# Designing a minibinder for a Synechococcales BrnT family toxin

Target, the BrnT family toxin: MLPLLPFEFEWDDNKCQRTLQDRGFDFGFASQAFSDPEAFRERDTRLEHGEDRVRLYGQIQKKFVVVFYIERQGRLRIISTRRANSREIQAHRQRRTNASDA

Starting minibinder, 94 residues: SEEELRRRLAIIFRLLAARGYGAEEIRRIADAAMEALRENGGRIRESEARAIAESVVDKLGITDPKLRERYTSIALTFLFFLSDDEEEEEEEED

A model of the two together, with the target as the first chain:
């Protein structure tokens, strides 16, 4: 029986601080998007990387963010984050509406 | 509503205080940032956010490059948390 472990986040503190300076929020805030039950994850399988990058589209209260991270061995390394654009917000709302109607 | 604004302001203060910003400098930026949001219809596109934040700081007369960058970060945080990601049925033109 495998225990369910909470997600464990890590990141480069300099990138986190730079994101706050450049965008007004940091990786700590953005990590809350992982708790969005309607979050959508898209795997980036670019061959030149050799690593599994994931793009998460998630909502935190009334804000929508995109989080780029690497997933391995139960740890989540946040690489970068940004605000979702209008198209991404609409797609997220559509997924919520469909889930509620189901 | 006043409760929602208070909640957003608390988030802003907590996040910035954790990075060593003082309450007075945060409060000074708050009024100018809210005015800039109003002037922009409550929505700030990511591509415009830094320029608007810099304008907020310039209106306060801050010229030292390090302080200007520091206060620009404060303004960006206000613009992020106080802007609404549009959720009402705005006439997007059909």
């Amino acid at each position: 029986m495998l225990p369910l472990l909470p997600f464990e986040f890590e990141w480069d503190d300099n990138k986190c601080q730079r994101t706050l300076q450049d965008r007004g929020f940091d990786f700590g805030f953005a990590s809350q998007a992982f708790s969005d039950p309607e979050a959508f994850r898209e795997r980036d399988t670019r061959l030149e990387h050799g690593e599994d990058r994931v793009r998460l589209y998630g909502q935190i209260q009334k804000k929508f963010v995109v989080v780029f991270y690497i997933e391995r061995q139960g740890r989540l390394r946040i690489i970068s984050t940004r605000r979702a654009n209008s198209r991404e917000i609409q797609a997220h709302r559509q997924r919520r509406t469909n889930a509620s109607d189901a | 509503s006043e409760e929602e604004l208070r909640r957003r302001l608390a988030i802003i203060f907590r996040l910035l205080a954790a990075r060593g910003y003082g309450a007075e400098e945060i409060r000074r930026i708050a009024d100018a940032a809210m005015e800039a949001l109003r002037e922009n219809g409550g929505r700030i596109r990511e591509s415009e956010a830094r320029a608007i934040a810099e304008s907020v700081v310039d209106k306060l007369g801050i010229t030292d490059p390090k302080l200007r960058e520091r206060y620009t970060s404060i303004a960006l945080t206000f613009l992020f948390f106080l802007s609404d990601d549009e959720e009402e049925e705005e006439e997007e033109e059909d």

The site centres on the target stretch from Leu20 to Phe29, which includes Gly24 and Phe25. Polar target residues such as Asp13 and Gln17 border it, as do the basic Lys62, Lys63 and Arg83. The binder approaches with helices 1, 3 and 4 and an acidic tail. All structures and binding changes described here are computed for each variant, not measured.

Each mutant is built on, and compared with, the current lead, meaning the best design so far. Replacements are always in the binder, and target residues are identified as such.

## The helical face

What happens when p.Arg7Glu, p.Glu46Phe and p.Leu76Arg are combined?

Prediction: The mutant underperforms the starting design in silico. On helix 3, Phe46 still lies against target Arg83 but cannot form the glutamate's salt bridges to target Arg23 and Arg83. On helix 4, Arg76 keeps the contact with target Asp22 and adds a hydrogen bond to the backbone of target Gln21, while binder Arg50 loses its bridge to target Asp22. Position 7 gives up a faint contact. Lost charge pairs may matter, but no replacement is isolated.

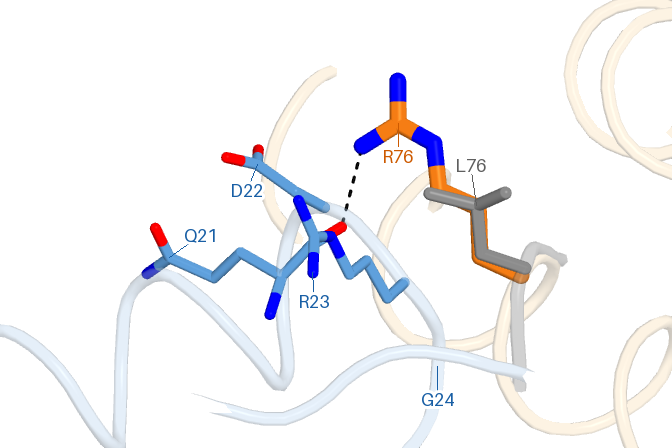
p.Leu76Arg beside target Gln21 to Gly24, with the old side chain gray, the new one orange and target residues blue. Each close-up shows one of several predicted models, with close polar atoms joined by dashes; the text counts only contacts that most of the models share.

How do p.Glu46Tyr, p.Ser73Thr and p.Glu87Gly fare together?

Prediction: They are predicted to boost binding, and all three enter the current lead. Tyr46 also forfeits the salt bridges and rests on target Arg83, but unlike phenylalanine it hydrogen-bonds to the backbone of target Ala84. On helix 4, Thr73 fits against target Leu20 and Gln21, where serine only grazed the latter. Tail position 87 stays marginal. The added hydroxyl and methyl groups are both plausible contributors.

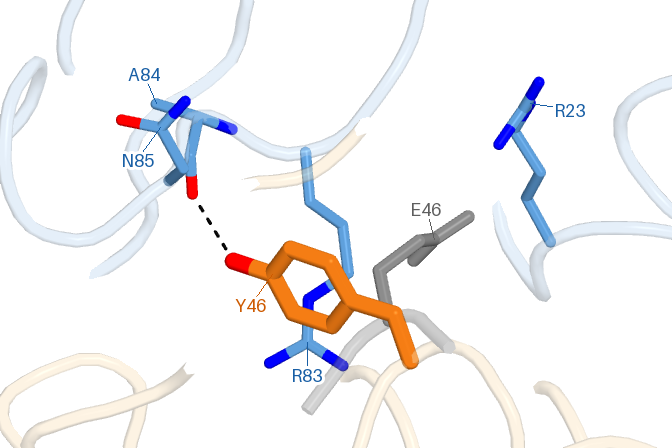
p.Glu46Tyr with target Arg23, Arg83, Ala84 and Asn85.

What does p.Thr77Gln do on helix 4?

Prediction: It brings a large predicted loss. Thr77 sits against target Gly24. Glutamine keeps that contact and reaches target Leu20, but helix 1 contacts rearrange, with binder Arg19 switching its salt bridge from target Asp13 to Asp26. The space over the glycine probably suits a compact side chain.

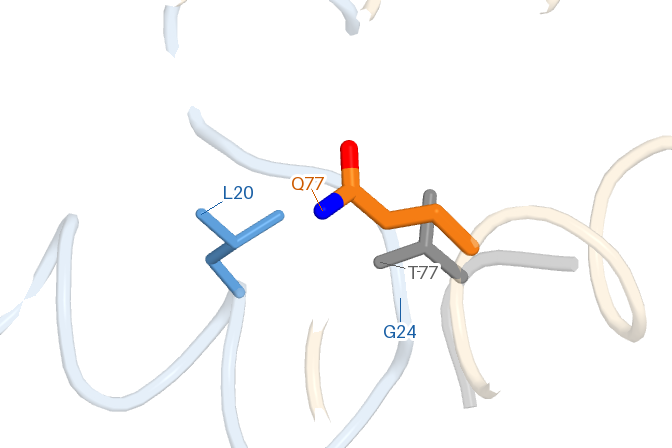
p.Thr77Gln with target Leu20 and Gly24.

What follows from p.Glu4Thr, p.Arg19Lys and p.Glu93Trp?

Prediction: Binding is predicted to diminish sharply. On helix 1, Arg19 forms a salt bridge with target Asp13 and a hydrogen bond with target Gln17. Lys19 loses both and pairs with target Asp26. Thr4 drops a faint contact, and Trp93 in the tail finds target Arg53 and Phe68. Lysine's shorter reach may contribute, although the other replacements could share responsibility.

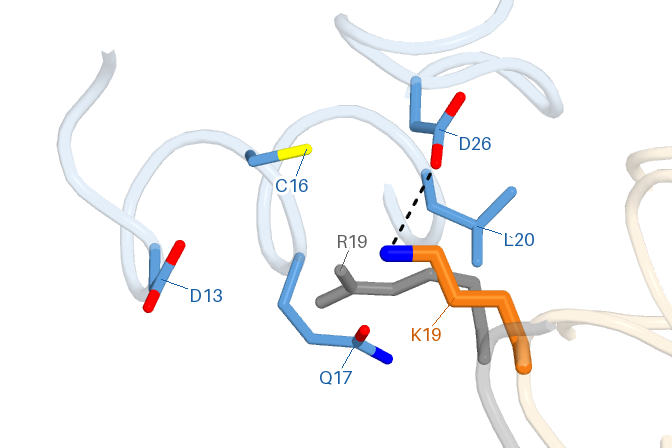
p.Arg19Lys among target Asp13, Gln17, Leu20 and Asp26.

## The aromatic core and its neighbours

How does p.Phe80Tyr affect the interface?

Prediction: The replacement is predicted to be advantageous, and it joins the current lead. This helix 4 ring stays against target Gly24, Phe25 and Lys63 and keeps its backbone hydrogen bond to that lysine, while contacts with target Phe29 and Arg83 drop away in this model. A hydroxyl may suit the partly polar surroundings, but no new contact explains the gain.

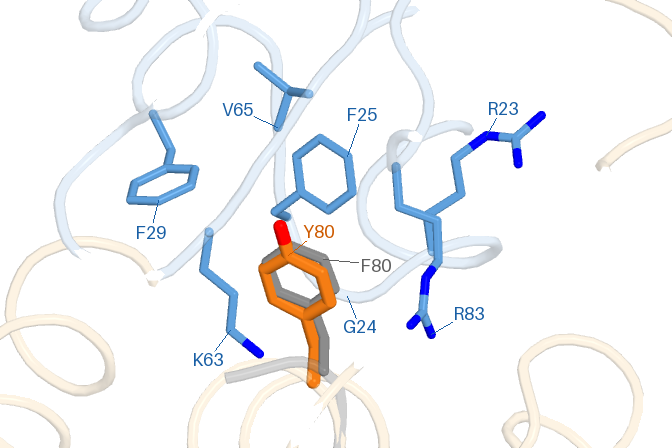
p.Phe80Tyr among target Gly24, Phe25, Phe29, Lys63 and Arg83.

What about p.Phe81Met next door?

Prediction: This mutant underperforms in silico. Phe81 meets both target Phe25 and Phe29, whereas methionine reaches only the latter. A flexible chain, though hydrophobic, probably covers this aromatic patch less well than a flat ring.

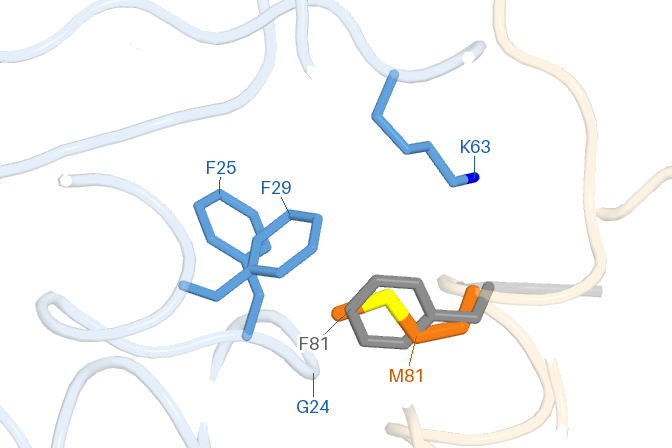
p.Phe81Met facing target Phe25 and Phe29.

What is the effect of p.Ile11Met, p.Leu76Tyr and p.Glu90Lys?

Prediction: The set is predicted to be severely damaging. In the current lead, Ile11 on helix 1 touches target Phe29, Leu76 lies along target Asp22 to Gly24, and Glu90 brushes target Asn85. The mutant cannot be placed reliably on the target, so crowding by the bulkier Tyr76 is only a conjecture.

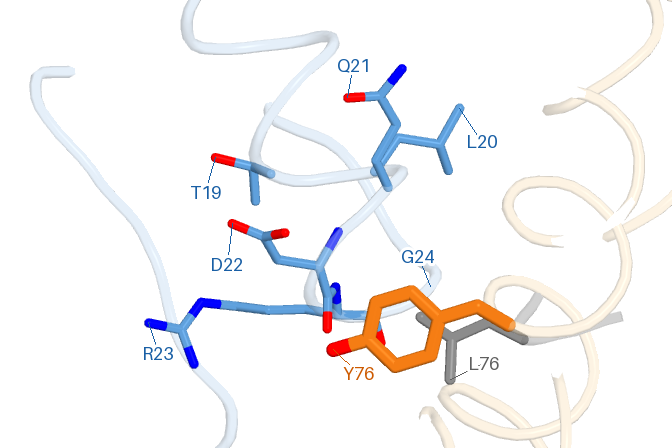
p.Leu76Tyr overlaid on the earlier design's pose, near target Asp22, Arg23 and Gly24.

How does the binder respond to p.Ile44Gln, p.Tyr46Lys and p.Leu76Asp?

Prediction: A large loss is predicted, with no dependable bound arrangement. Loop residue Ile44 only skims target Arg83, but Tyr46 rests on it and hydrogen-bonds to target Arg23. Lys46 would bring positive charge to those arginines, and Asp76 negative charge to target Asp22. Repulsion at either spot is a reasonable inference.

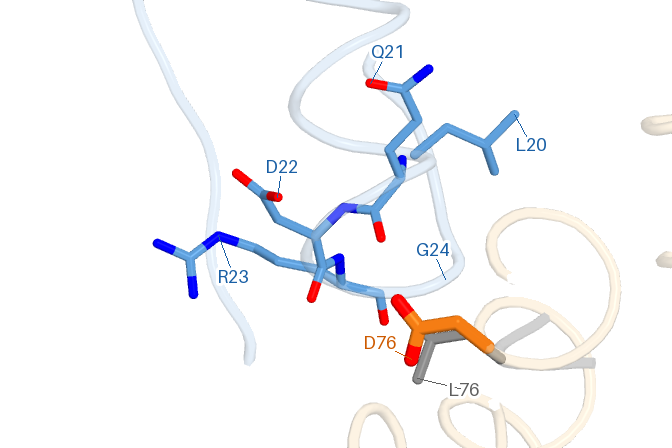
p.Leu76Asp overlaid on the earlier design's pose, near target Leu20 to Gly24.

## The acidic tail and the core

What does p.Gly87Asp change in the tail?

Prediction: It is predicted to be tolerated, with no real difference, and the current lead keeps Gly87. Glycine grazes target Ser86 and aspartate finds no lasting partner, suggesting that this position contributes little.

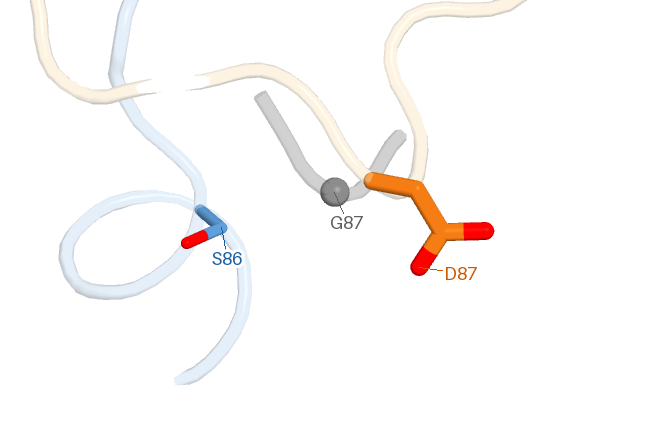
p.Gly87Asp near target Ser86.

What comes of p.Ile11Ala, p.Glu88Thr and p.Glu90Met?

Prediction: Together they are predicted to impair binding. Ala11 loses the isoleucine's contact with target Phe29. Both tail positions touch the target only lightly, before and after, around target Arg83 to Ser86. Reduced hydrophobic cover could be responsible, as could reduced negative charge near a basic surface.

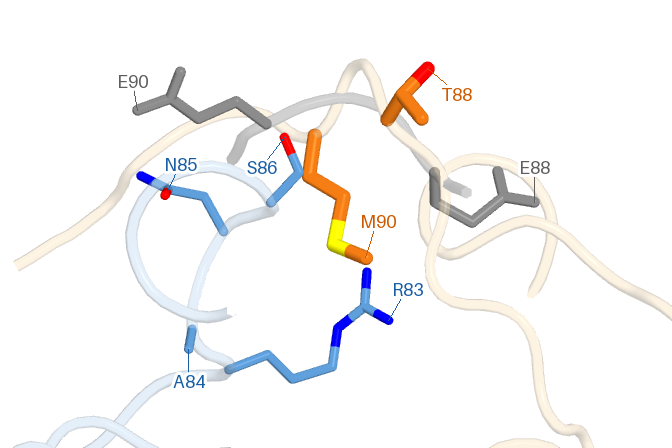
p.Glu90Met and p.Glu88Thr near target Arg83 to Ser86, with the old binder overlaid on the new pose.

How does p.Phe81Asp fare?

Prediction: It is predicted to be highly damaging, and no trustworthy complex emerges. The ring that met target Phe25 and Phe29 becomes a small charged group that is costly to bury. Taken with the methionine result, this suggests that position 81 needs a broad hydrophobic surface.

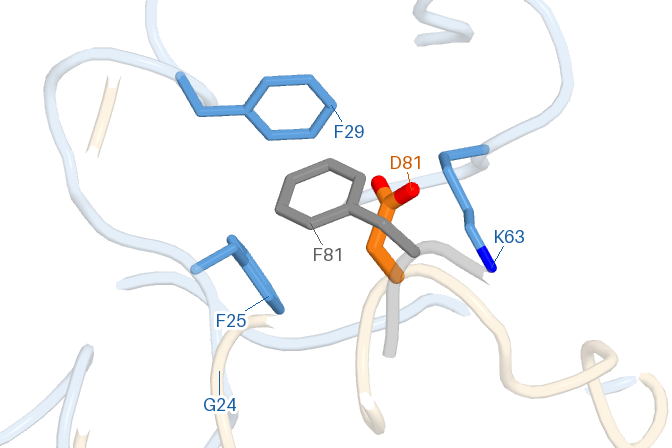
p.Phe81Asp overlaid on the earlier design's pose, facing target Phe25 and Phe29.

What happens with p.Tyr80Glu, p.Glu91Asp and p.Glu93Asp?

Prediction: The mutant greatly underperforms in silico, and its placement is uncertain. The tail replacements conserve charge at positions with little or no contact. Glu80 removes the ring lying against target Gly24, Phe25 and Lys63, making it the likeliest cause, though it is not tested alone.

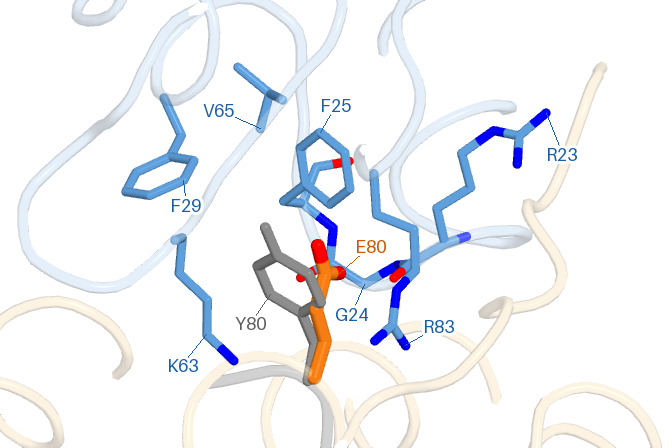
p.Tyr80Glu overlaid on the earlier design's pose, among target Gly24, Phe25, Lys63 and Arg83.

## The polar rim

What results from p.Arg50Lys, p.Leu76Lys and p.Glu91Trp?

Prediction: The predicted loss is large, and the binder shifts on the target. On helix 3, Lys50 loses the arginine's hydrogen bond to the backbone of target Gln21. Lys76 trades leucine's fit along target Asp22 to Gly24 for a salt bridge with that aspartate. Position 91, previously free, just reaches target Phe68. The new charge pair apparently cannot offset the combined disruption.

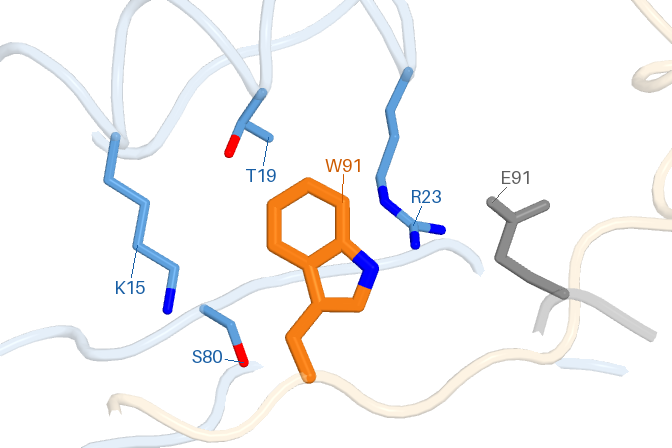
p.Glu91Trp with target Lys15, Thr19, Arg23 and Ser80, the old binder overlaid on the new pose.

How do p.Arg8Leu, p.Tyr21Glu and p.Arg50Gln act together?

Prediction: They are predicted to impair binding severely, leaving no reliable model of the complex. Leu8 removes a helix 1 positive charge close to target Lys62, which might seem helpful. However, loop residue Tyr21 and helical Arg50 hydrogen-bond to target Gln17 and Gln21, respectively, and replacing them may cost more than that relief provides.

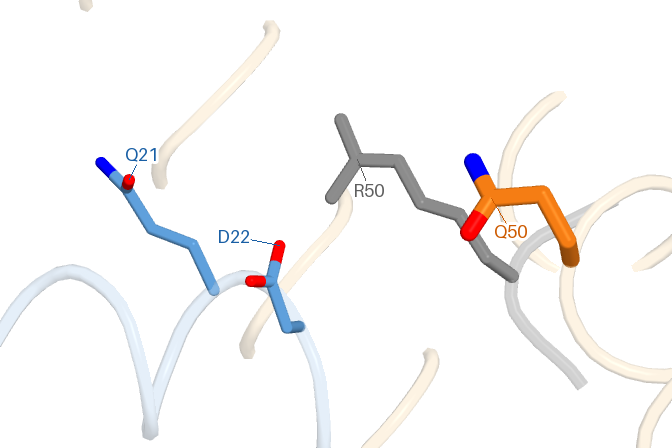
p.Arg50Gln overlaid on the earlier design's pose, near target Gln21 and Asp22.

What is the effect of p.Glu89Ser?

Prediction: Predicted binding is essentially unchanged, and the replacement is not kept. Glu89 has no stable partner and serine merely brushes target Ser86, as expected for an exposed tail position.

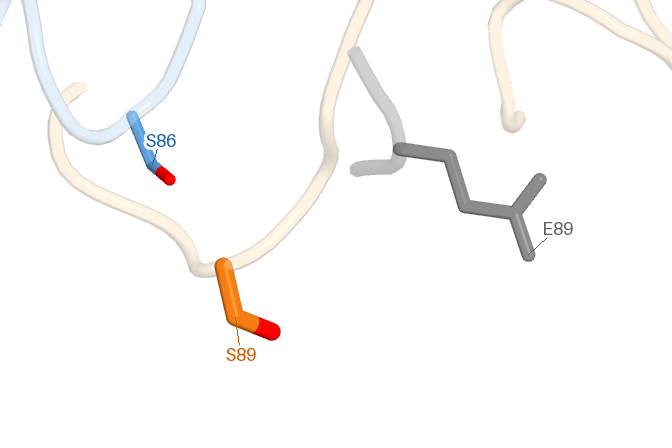
p.Glu89Ser near target Ser86, with the old binder overlaid on the new pose.

What does p.Arg19Met do?

Prediction: It is predicted to diminish binding greatly. Methionine lies against target Gln17 and Leu20, but lacks the salt bridge to target Asp13 and the hydrogen bond to target Gln17. Binder Tyr21 also loses its bond to that glutamine. Since lysine misses the arginine's polar bonds too, the branched guanidinium group appears to matter beyond charge or bulk alone.

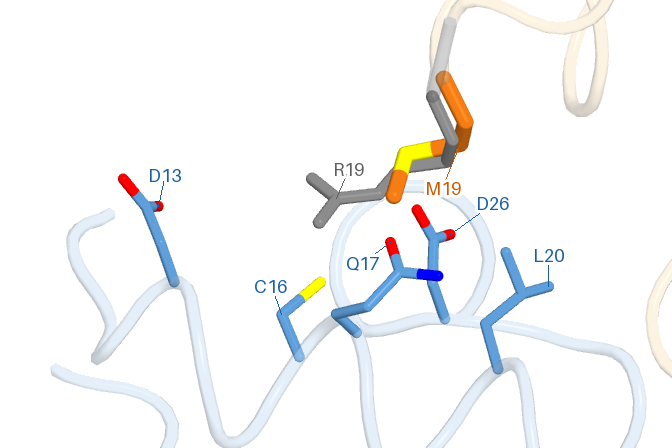
p.Arg19Met among target Asp13, Cys16, Gln17 and Leu20.

How does p.Glu69Asp fare on helix 4?

Prediction: The mutant performs on a par with the current lead in silico, so Glu69 stays. Shortening the side chain removes only a glancing contact with target Gln21, which seems dispensable.

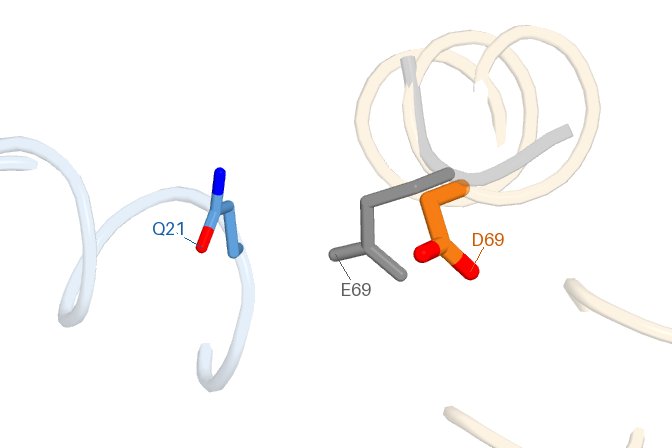
p.Glu69Asp near target Gln21.

What follows from p.Leu15Val, p.Glu88Asp and p.Glu91Thr?

Prediction: This mutant outperforms the current lead in silico and takes its place. On helix 1, Val15 keeps leucine's contact with target Phe29 but releases target Leu20 and Asp26, which binder Tyr21 and Arg19, respectively, now touch. Position 88 goes from light contacts to a backbone-to-backbone hydrogen bond with target Ser86. Thr91 hydrogen-bonds to target Asn85, where glutamate had no partner. Either a better anchored tail or the repacking around helix 1 could explain the gain.

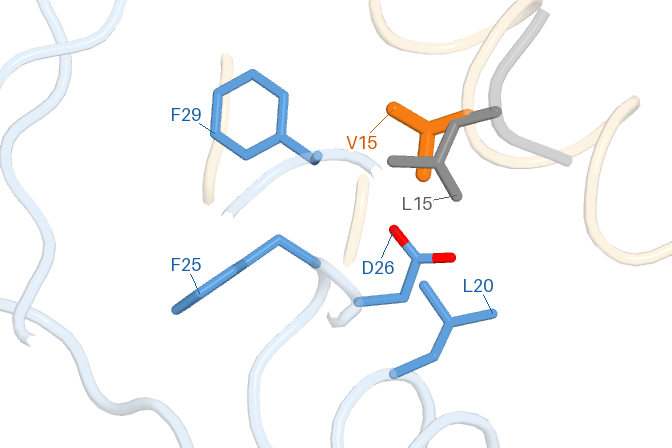
p.Leu15Val with target Leu20, Phe25, Asp26 and Phe29.

What happens with p.Glu69Asn, p.Asp85Lys and p.Glu86Tyr?

Prediction: The combination is predicted to be strongly damaging, and the binder has no convincing placement. Glu69 is peripheral, but at the base of the tail Asp85 forms a salt bridge with target Lys63, and Glu86 with target Arg93. Reversing one charge and removing the other probably spoils the match to this basic patch.

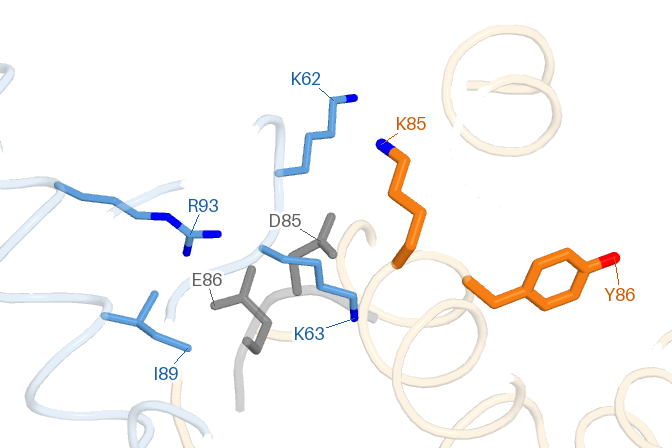
p.Asp85Lys and p.Glu86Tyr overlaid on the earlier design's pose, near target Lys62, Lys63, Ile89 and Arg93.

## The whole interface

The best design overall: SEEELRRRLAIIFRVLAARGYGAEEIRRIADAAMEALRENGGRIRYSEARAIAESVVDKLGITDPKLRERYTTIALTFLYFLSDDEGDEETEED

It carries p.Leu15Val, p.Glu46Tyr, p.Ser73Thr, p.Phe80Tyr, p.Glu87Gly, p.Glu88Asp and p.Glu91Thr. It far outperforms the starting design in silico, and its interface is modelled with confidence.

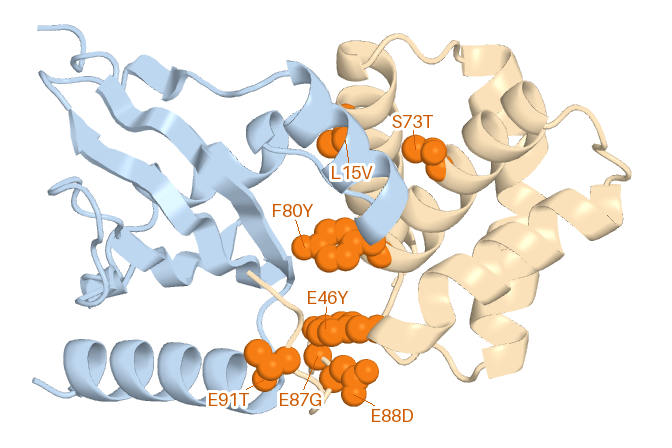
The final complex, with the target pale blue, the binder pale orange and side chains that differ from the start as orange spheres.

The predictions favor an aromatic core, with binder Tyr80 and Phe81 covering target Gly24, Phe25 and Phe29. They also favor compact Thr77 over the target glycine, and Arg19 reaching target Asp13 and Gln17. Single replacements support each of these choices.

Evidence from combined replacements is less direct. It favors branched hydrophobic side chains at binder positions 11, 15 and 76, tyrosine at 46 against target Arg83, threonine at 73, and the hydrogen bonds of binder Tyr21 and Arg50. In the tail, it favors acidic residues at 85 and 86 facing target Lys63 and Arg93, and short polar ones at 88 and 91. Positions 69, 87 and 89 tolerate the single replacements tried.

For predicted binding, the changes to avoid are removing the core rings, lengthening residue 77, replacing Arg19, putting charge or a bulky ring at 76, and facing the target's basic patches with lysine.